Student: The target is an archaeal adenosylmethionine decarboxylase: MNIKYLYAKLNGCRPDKLADEKVLVRLLDDISSEINVHVVKRMSHYYGPGVSVVFLLAESHISVHTWPELGFADFEIVSCTGNSDVNKGLEMAAKALGATKVDKQISEYKQNVPVINIRKRRESKI

The starting binder is: SEEDEEIELIERLIKFSLSVIRRRIEDIIARGNLSEDDKKRFRQFMSELEKEAKRFLIRLRRRSR

Structure prediction before any mutation:
């Protein structure tokens, strides 16, 4: 199983957006709707002045953590399918927060703990 | 069963996401000037998220009977 992990550093963001818990929760709701994923739980925390928002999805998550004093946000999407539109999610986040610089990394990650034959086992039934 | 194996895979994926989230939360706690009350709330936030993930997995297993 390949896990696609998008991690992005958003710089030059608007501090008023980064400090607003409601704005950030709405942003993640909008992203979840756009990329058509099922949200299991929405959680957020204001830790002054920054905010953390985490959406637990059926097989993954989306998160944002902010530092308004730095104009900086950490954005993550984990996807367990090759077809998730993680780049659209990042585009929406950068636009909503007014980021002037975006540094993204996309990594693929194999789930190693005793699933070495999952794909082979499923395909062998065909 | 194939359903049980699929559910086990989903469980591992959820645990991976929880570990990523936990790492970020612990980084925030370690680097921020958070009050002890805020640190407690962050840890409660993480605990609640883990409980919700467990509830989801239990419901998933019940549907697969």
């Amino acid at each position: 199983m390949n896990i696609k992990y998008l991690y992005a550093k958003l710089n030059g963001c608007r501090p008023d957006k980064l400090a607003d818990e409601k704005v950030l929760v709405r942003l993640l709701d909008d992203i979840s709707s756009e990329i058509n994923v099922h949200v299991v739980k929405r959680m957020s925390h204001y830790y002054g002045p920054g905010v953390s928002v985490v959406f637990l999805l059926a097989e993954s998550h989306i998160s944002v953590h902010t530092w308004p004093e730095l104009g900086f946000a950490d954005f993550e999407i984990v996807s367990c399918t090759g077809n998730s539109d993680v780049n659209k999610g990042l585009e929406m986040a950068a636009k909503a927060l007014g980021a002037t610089k975006v540094d993204k990394q996309i990594s693929e990650y194999k789930q190693n703990v005793p699933v070495i034959n999952i794909r082979k086992r499923r395909e062998s039934k065909i | 069963s194939e359903e049980d194996e699929e559910i086990e895979l989903i469980e591992r994926l959820i645990k991976f996401s929880l570990s990523v989230i936990r790492r970020r939360i612990e980084d925030i706690i370690a680097r921020g000037n958070l009050s002890e009350d805020d640190k407690k709330r962050f840890r409660q936030f993480m605990s609640e998220l883990e409980k919700e993930a467990k509830r989801f997995l239990i419901r998933l297993r019940r549907r697969s009977r």

Tutor: All the structures and outcomes we discuss are computed, not measured.

Student: In the binder's first helix, I14 rests against target A58. Does I14M make a better or worse binder?

Tutor: A better one, by prediction, so it becomes the current lead. Methionine keeps A58 and adds target L56, probably because it is longer and more flexible.

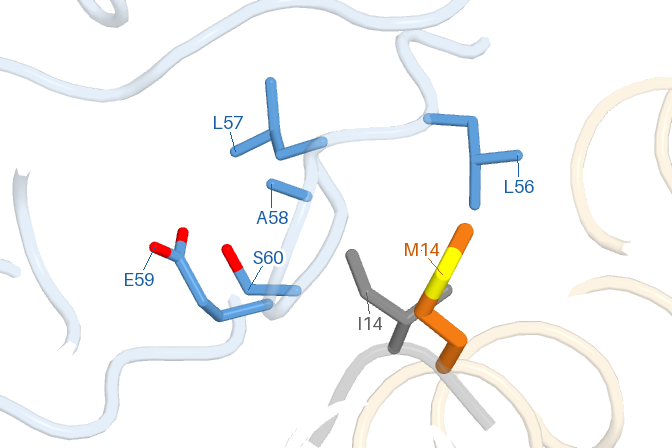
I14M near target L56 and A58, with the old side chain gray, the new one orange and target residues blue. Only one of the repeated predictions is pictured each time, with dashes for its possible hydrogen bonds; some don't hold up in repeat predictions, and the text doesn't count them.

Student: E48, in the second helix, touches target M43. Is E48S expected to enhance or reduce affinity?

Tutor: Expected to do neither, so the lead stays. Serine still touches M43, suggesting that the charge contributes little.

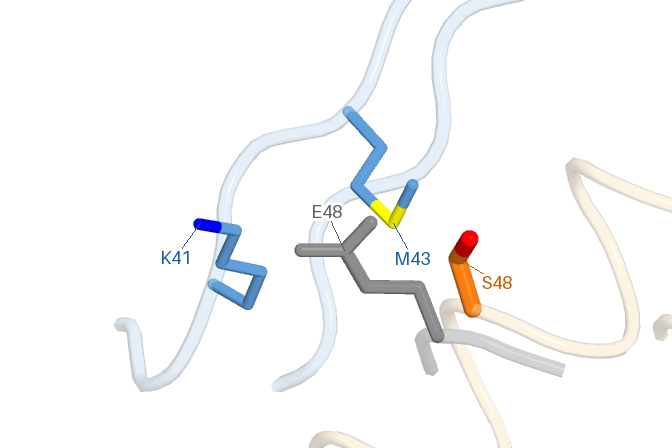
E48S with target K41 and M43.

Student: How would you classify E5F+S17N+V20F+F45Y? E5 has no steady contact, S17 hydrogen-bonds to target H61, V20 meets target Y5 and H61, and F45 covers target M43, S44 and V54.

Tutor: Strongly affinity-reducing in the prediction, with no reliable pose. Larger side chains at 17, 20 and 45 may crowd the interface, but I cannot single one out.

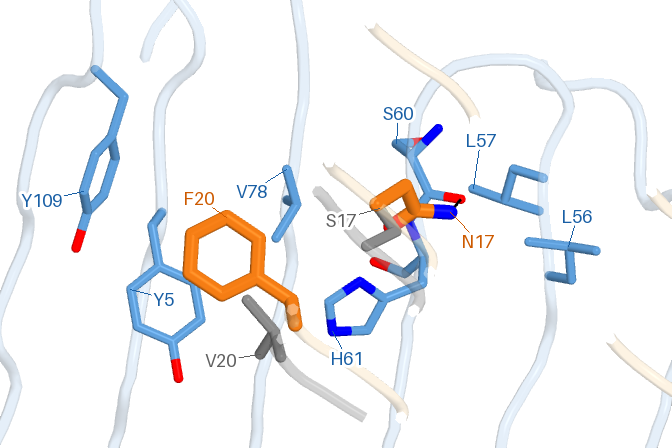
S17N and V20F near target Y5, S60 and H61.

Student: I10, in the first helix, only grazes target A58. Would you expect I10Q to destabilise the complex?

Tutor: No, predicted stability stays about the same, and the lead stands. Glutamine merely brushes target E59, so this position seems peripheral.

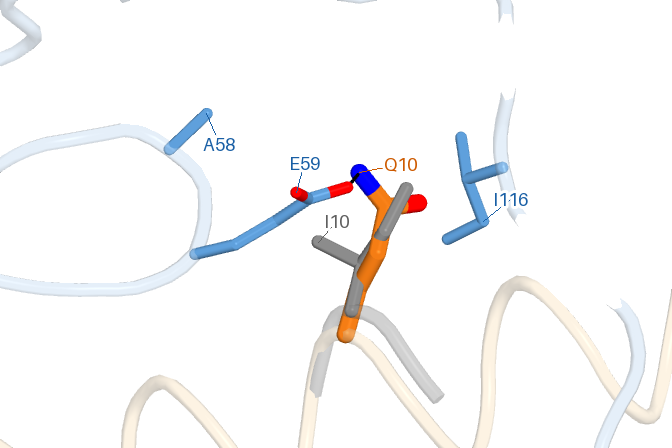
I10Q with target A58 and E59.

Student: What does L9S+I21Y+R24Q+L49I do to affinity? On the target, L9 touches M1, Q111 and V113; I21 touches V54 and H61; R24 salt-bridges E76; and L49 meets M43, V54 and L56.

Tutor: It lowers predicted affinity. Y21 and Q24 hydrogen-bond to target H65 and S63 respectively, but the salt bridge goes, S9 loses contact and I49 misses L56. The new bonds apparently cannot repay those losses.

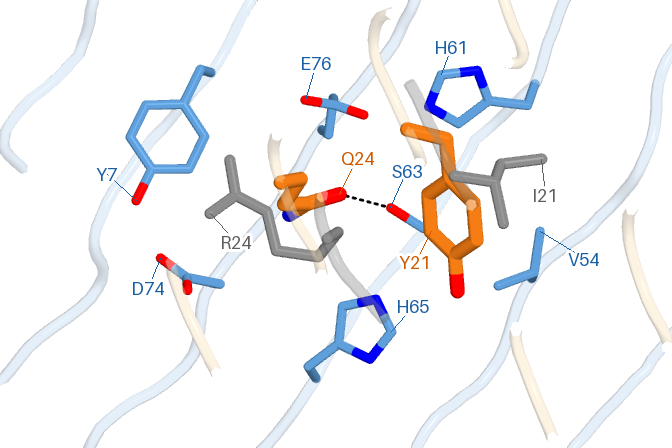
R24Q and I21Y near target S63, H65 and E76.

Student: Is R24L+E48N+E52Q+R63N favourable? R24 pairs with target E76, while E48, E52 and R63 touch target M43, K41 and, faintly, K125.

Tutor: No, it is predicted to be very unfavourable, with no trustworthy pose. Leucine cannot balance E76's negative charge, a plausible cause, though three other charges disappear too.

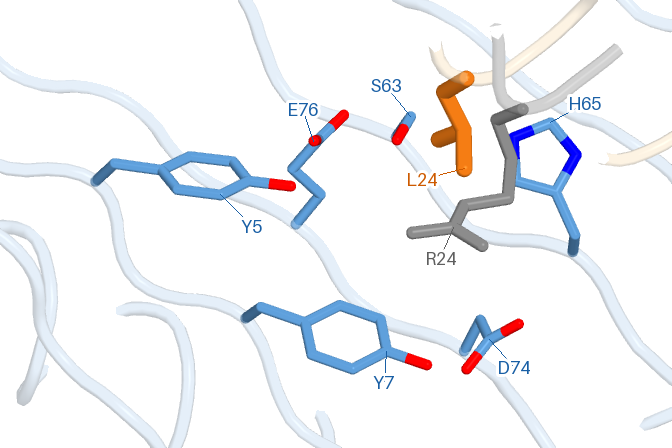
R24L near target Y7, D74 and E76.

Student: R41, in the second helix, lies against target H45. Is the binder better or worse with R41V?

Tutor: Predicted to be better, and this is now the current lead. Valine touches the same histidine, and the contacts do not readily explain the gain.

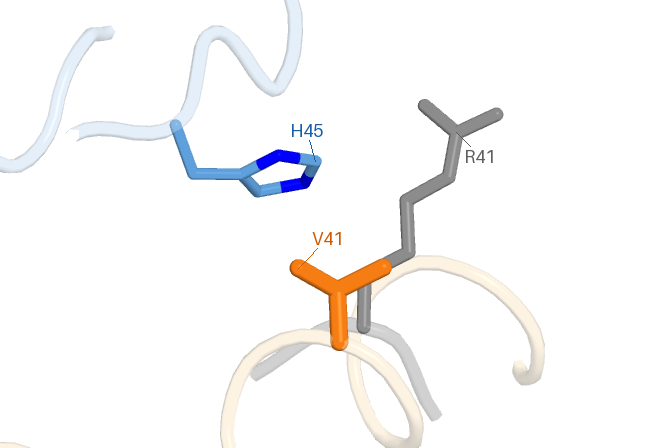
R41V with target H45.

Student: Should V20L+V41Q+L49V+F56Y enhance or reduce affinity? On the target, V20 contacts Y5 and H61; V41 contacts H45; L49 contacts K41 and M43; and F56 contacts H38, V40 and A58.

Tutor: It is expected to enhance it, and all four carry forward. L20 and Q41 keep those partners, V49 meets target M43 and V54, and Y56 hydrogen-bonds to target A58's backbone. Tyrosine's hydroxyl and leucine's extra bulk may help, but neither is isolated. Binder M14 loses its L56 and A58 contacts.

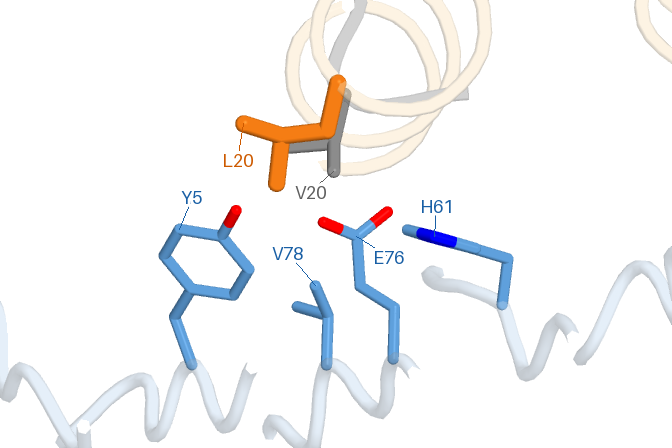
V20L with target Y5, H61, E76 and V78.

Student: How do you classify F42M+E52D+A53V+Y56F, all in the second helix? F42 touches target Y47, E52 meets target K41 and M43, A53 skims target L56, and Y56 has that backbone bond.

Tutor: As sharply affinity-reducing, by prediction. M42 adds target H45 and V53 settles against L56, but the shorter D52 loses M43, and F56 loses both the hydrogen bond and target V40. Together, those losses may loosen this helix.

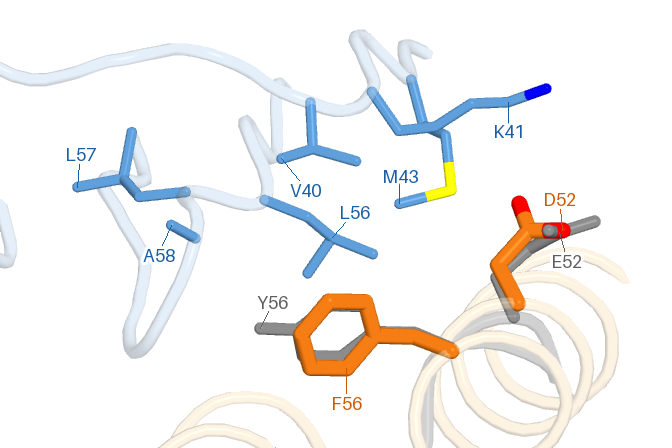
E52D and Y56F near target V40, K41, M43 and A58.

Student: Would L9I+R24H+F42L+F45L destabilise the complex? L9 touches target M1, R24 bonds to target Y7 and E76, F42 meets target Y47, and F45 spans target M43, S44, H45, S52 and V54.

Tutor: Yes, the prediction is severe destabilisation. I9 only grazes target V113, H24 forms no salt bridge and L45 loses S44, while L42 retains Y47. The missing charge pair and aromatic ring at 45 are plausible causes.

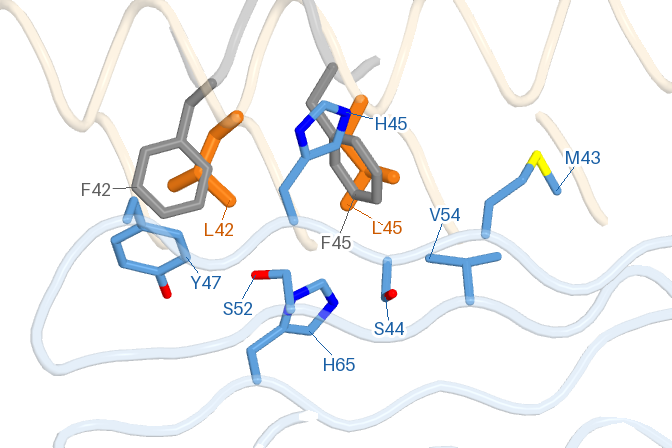
F45L and F42L near target M43, H45, Y47 and V54.

Student: What does I7A+N33L+L34R+F42L do to affinity? F42 touches target Y47, while I7 and the loop residues N33 and L34 have no steady partners.

Tutor: It raises predicted affinity and becomes the current lead. L33 meets target L70, and R34 salt-bridges target E69 and hydrogen-bonds to target T66's backbone. A7 stays unengaged and L42 keeps Y47. The loop's new hydrophobic and charged contacts probably help, though the four changes are not separated. F42L alone seems unlikely to explain the previous trial.

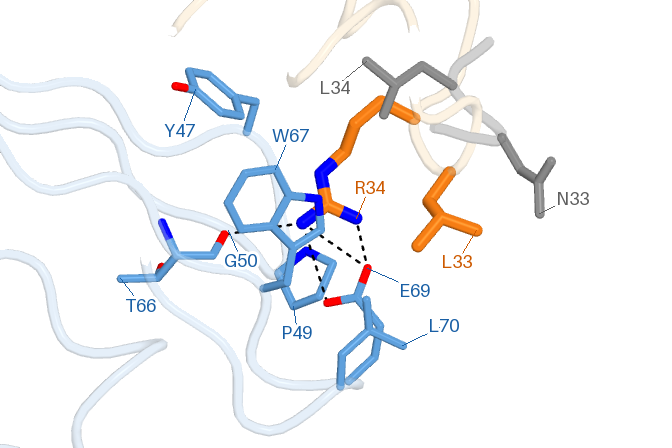
L34R and N33L near target T66, E69 and L70.

Student: S19, in the first helix, makes no lasting target contact. Is S19A favourable?

Tutor: It is predicted to be neutral, and is not kept. Alanine makes no steady contact either, which probably explains it.

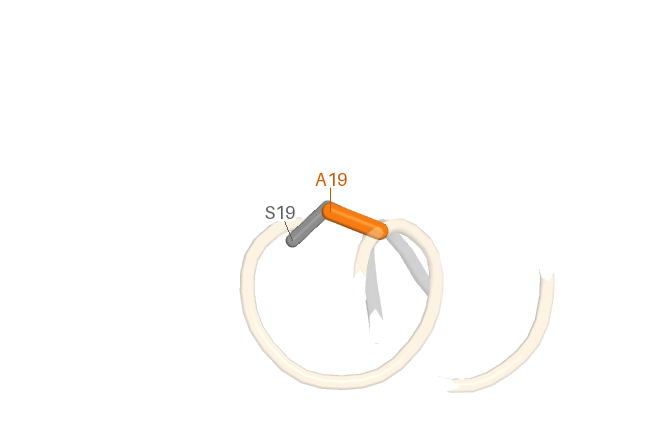
S19A, with no target residue close enough to draw.

Student: L9, early in that helix, touches target M1. Does L9F give a better or worse binder?

Tutor: Neither; predicted binding stays comparable and the lead remains. Phenylalanine meets target I3 and C80, but nearby binder residues lose contacts, so the changes may cancel.

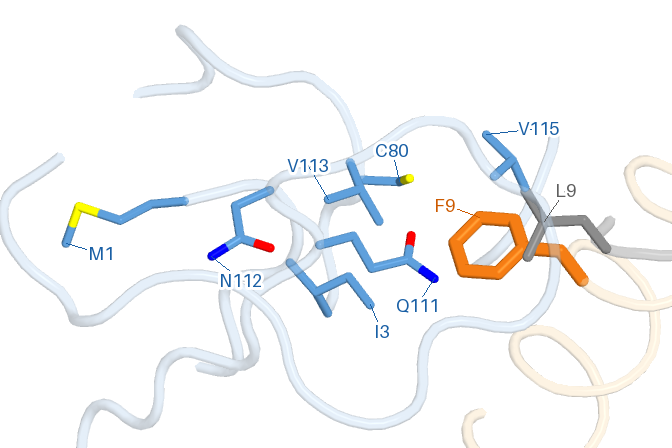
L9F near target M1, I3 and C80.

Student: Is R12Y+R24Y+L33I+E52V enhancing or reducing? On the target, R12 touches V113; R24 meets Y7, H65 and E76; L33 touches L70; and E52 meets K41 and M43.

Tutor: Expected to be strongly reducing, with no dependable pose to inspect. Losing arginine's charge at 24 is again a suspect, but the other mutations could contribute.

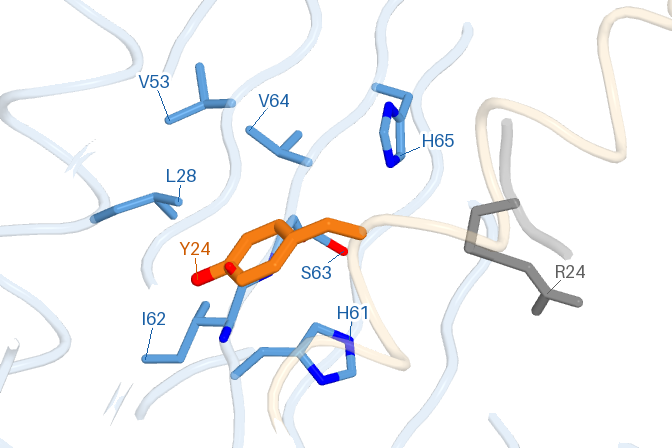
R24Y overlaid on the current lead's pose, near target H61, S63 and H65.

Student: How would you class M14A+R24V+R31Y+Q41S? M14 touches target E59, R24 pairs with target E76, R31 lies against target W67, L70 and F72, and Q41 hydrogen-bonds to target H45.

Tutor: Affinity-reducing, as modelled. A14 makes a backbone hydrogen bond with E59, and S41 keeps the H45 bond. V24 touches target H65 and D74 without a salt bridge, and Y31 loses its contacts. Either loss might matter.

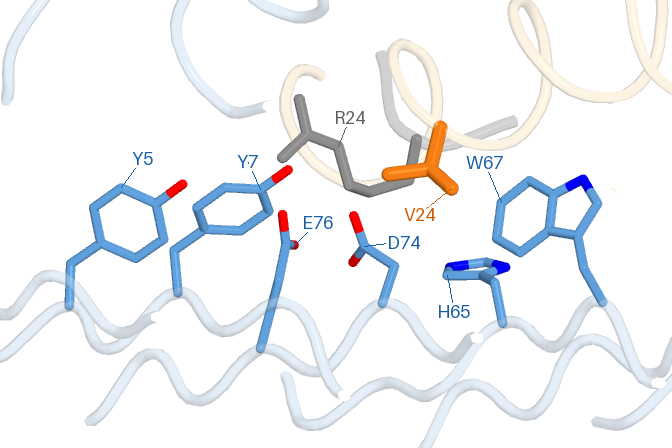
R24V near target H65, D74 and E76.

Student: Would R31S alone destabilise the complex, given R31's contacts with target W67, L70 and F72?

Tutor: No, computed stability is about the same, so the lead holds. Serine only brushes W67. R31's packing therefore seems dispensable, which points more toward R24V in the previous trial.

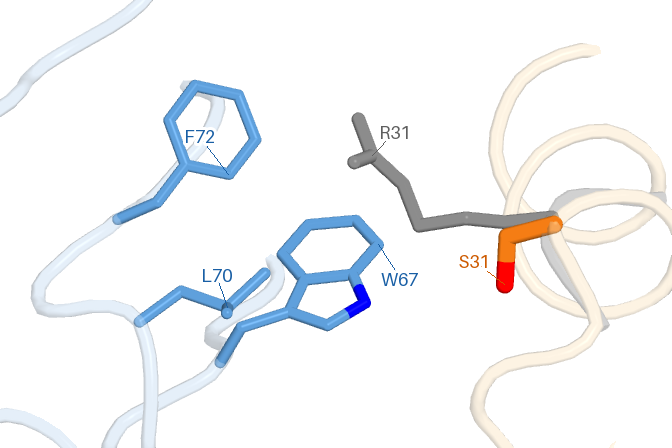
R31S with target W67, L70 and F72.

Student: What does L20I+I21G+R24Y+L33F do to affinity? On the target, L20 meets Y5, H61 and E76; I21 meets V54 and H61; R24 salt-bridges E76; and L33 touches L70.

Tutor: It greatly lowers predicted affinity, and the pose shifts. F33 adds target W67, but I20 loses H61, G21 barely makes contact, and Y24 lies on target Y5 and Y7 without a salt bridge. Glycine removes packing and tends to weaken helices, which may compound the lost charge.

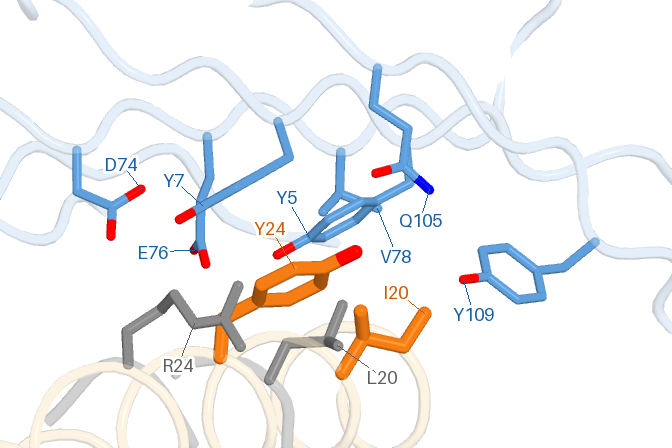
R24Y and L20I near target Y5, Y7 and E76.

Student: Which design is best overall?

Tutor: The current lead, carrying I7A+I14M+V20L+N33L+L34R+R41Q+F42L+L49V+F56Y. It is predicted to bind far better than the start, with a confidently modelled interface: SEEDEEAELIERLMKFSLSLIRRRIEDIIARGLRSEDDKKQLRQFMSEVEKEAKRYLIRLRRRSR

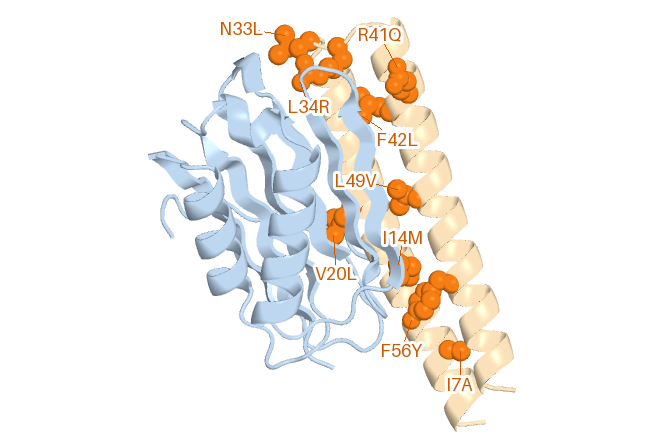
The final complex, with target pale blue, binder pale orange and side chains differing from the start as orange spheres.

Student: What does this target want from a binder?

Tutor: The predictions favor two helices laid across its strands. In the first, they favor hydrophobic L13, F16, L20, I21 and I28, a small S17 hydrogen-bonding to target H61, and R24 pairing with target E76. Every variant replacing R24 fares worse, although each carries other mutations.

In the loop, they favor leucine at 33 against target L70 and arginine at 34 beside target E69. In the second helix, they favor aromatic F45 and compact V49 over target M43 and V54, E52 reaching target K41 and M43, and Y56 bonding to target A58's backbone. Binder positions 9, 10, 19, 31 and 48 each tolerate the single substitution tried.

The predictions argue against removing the charge at 24 and, more tentatively, against enlarging 17, 20 and 45 together, putting glycine at 21, or shortening 52 while removing the hydroxyl at 56.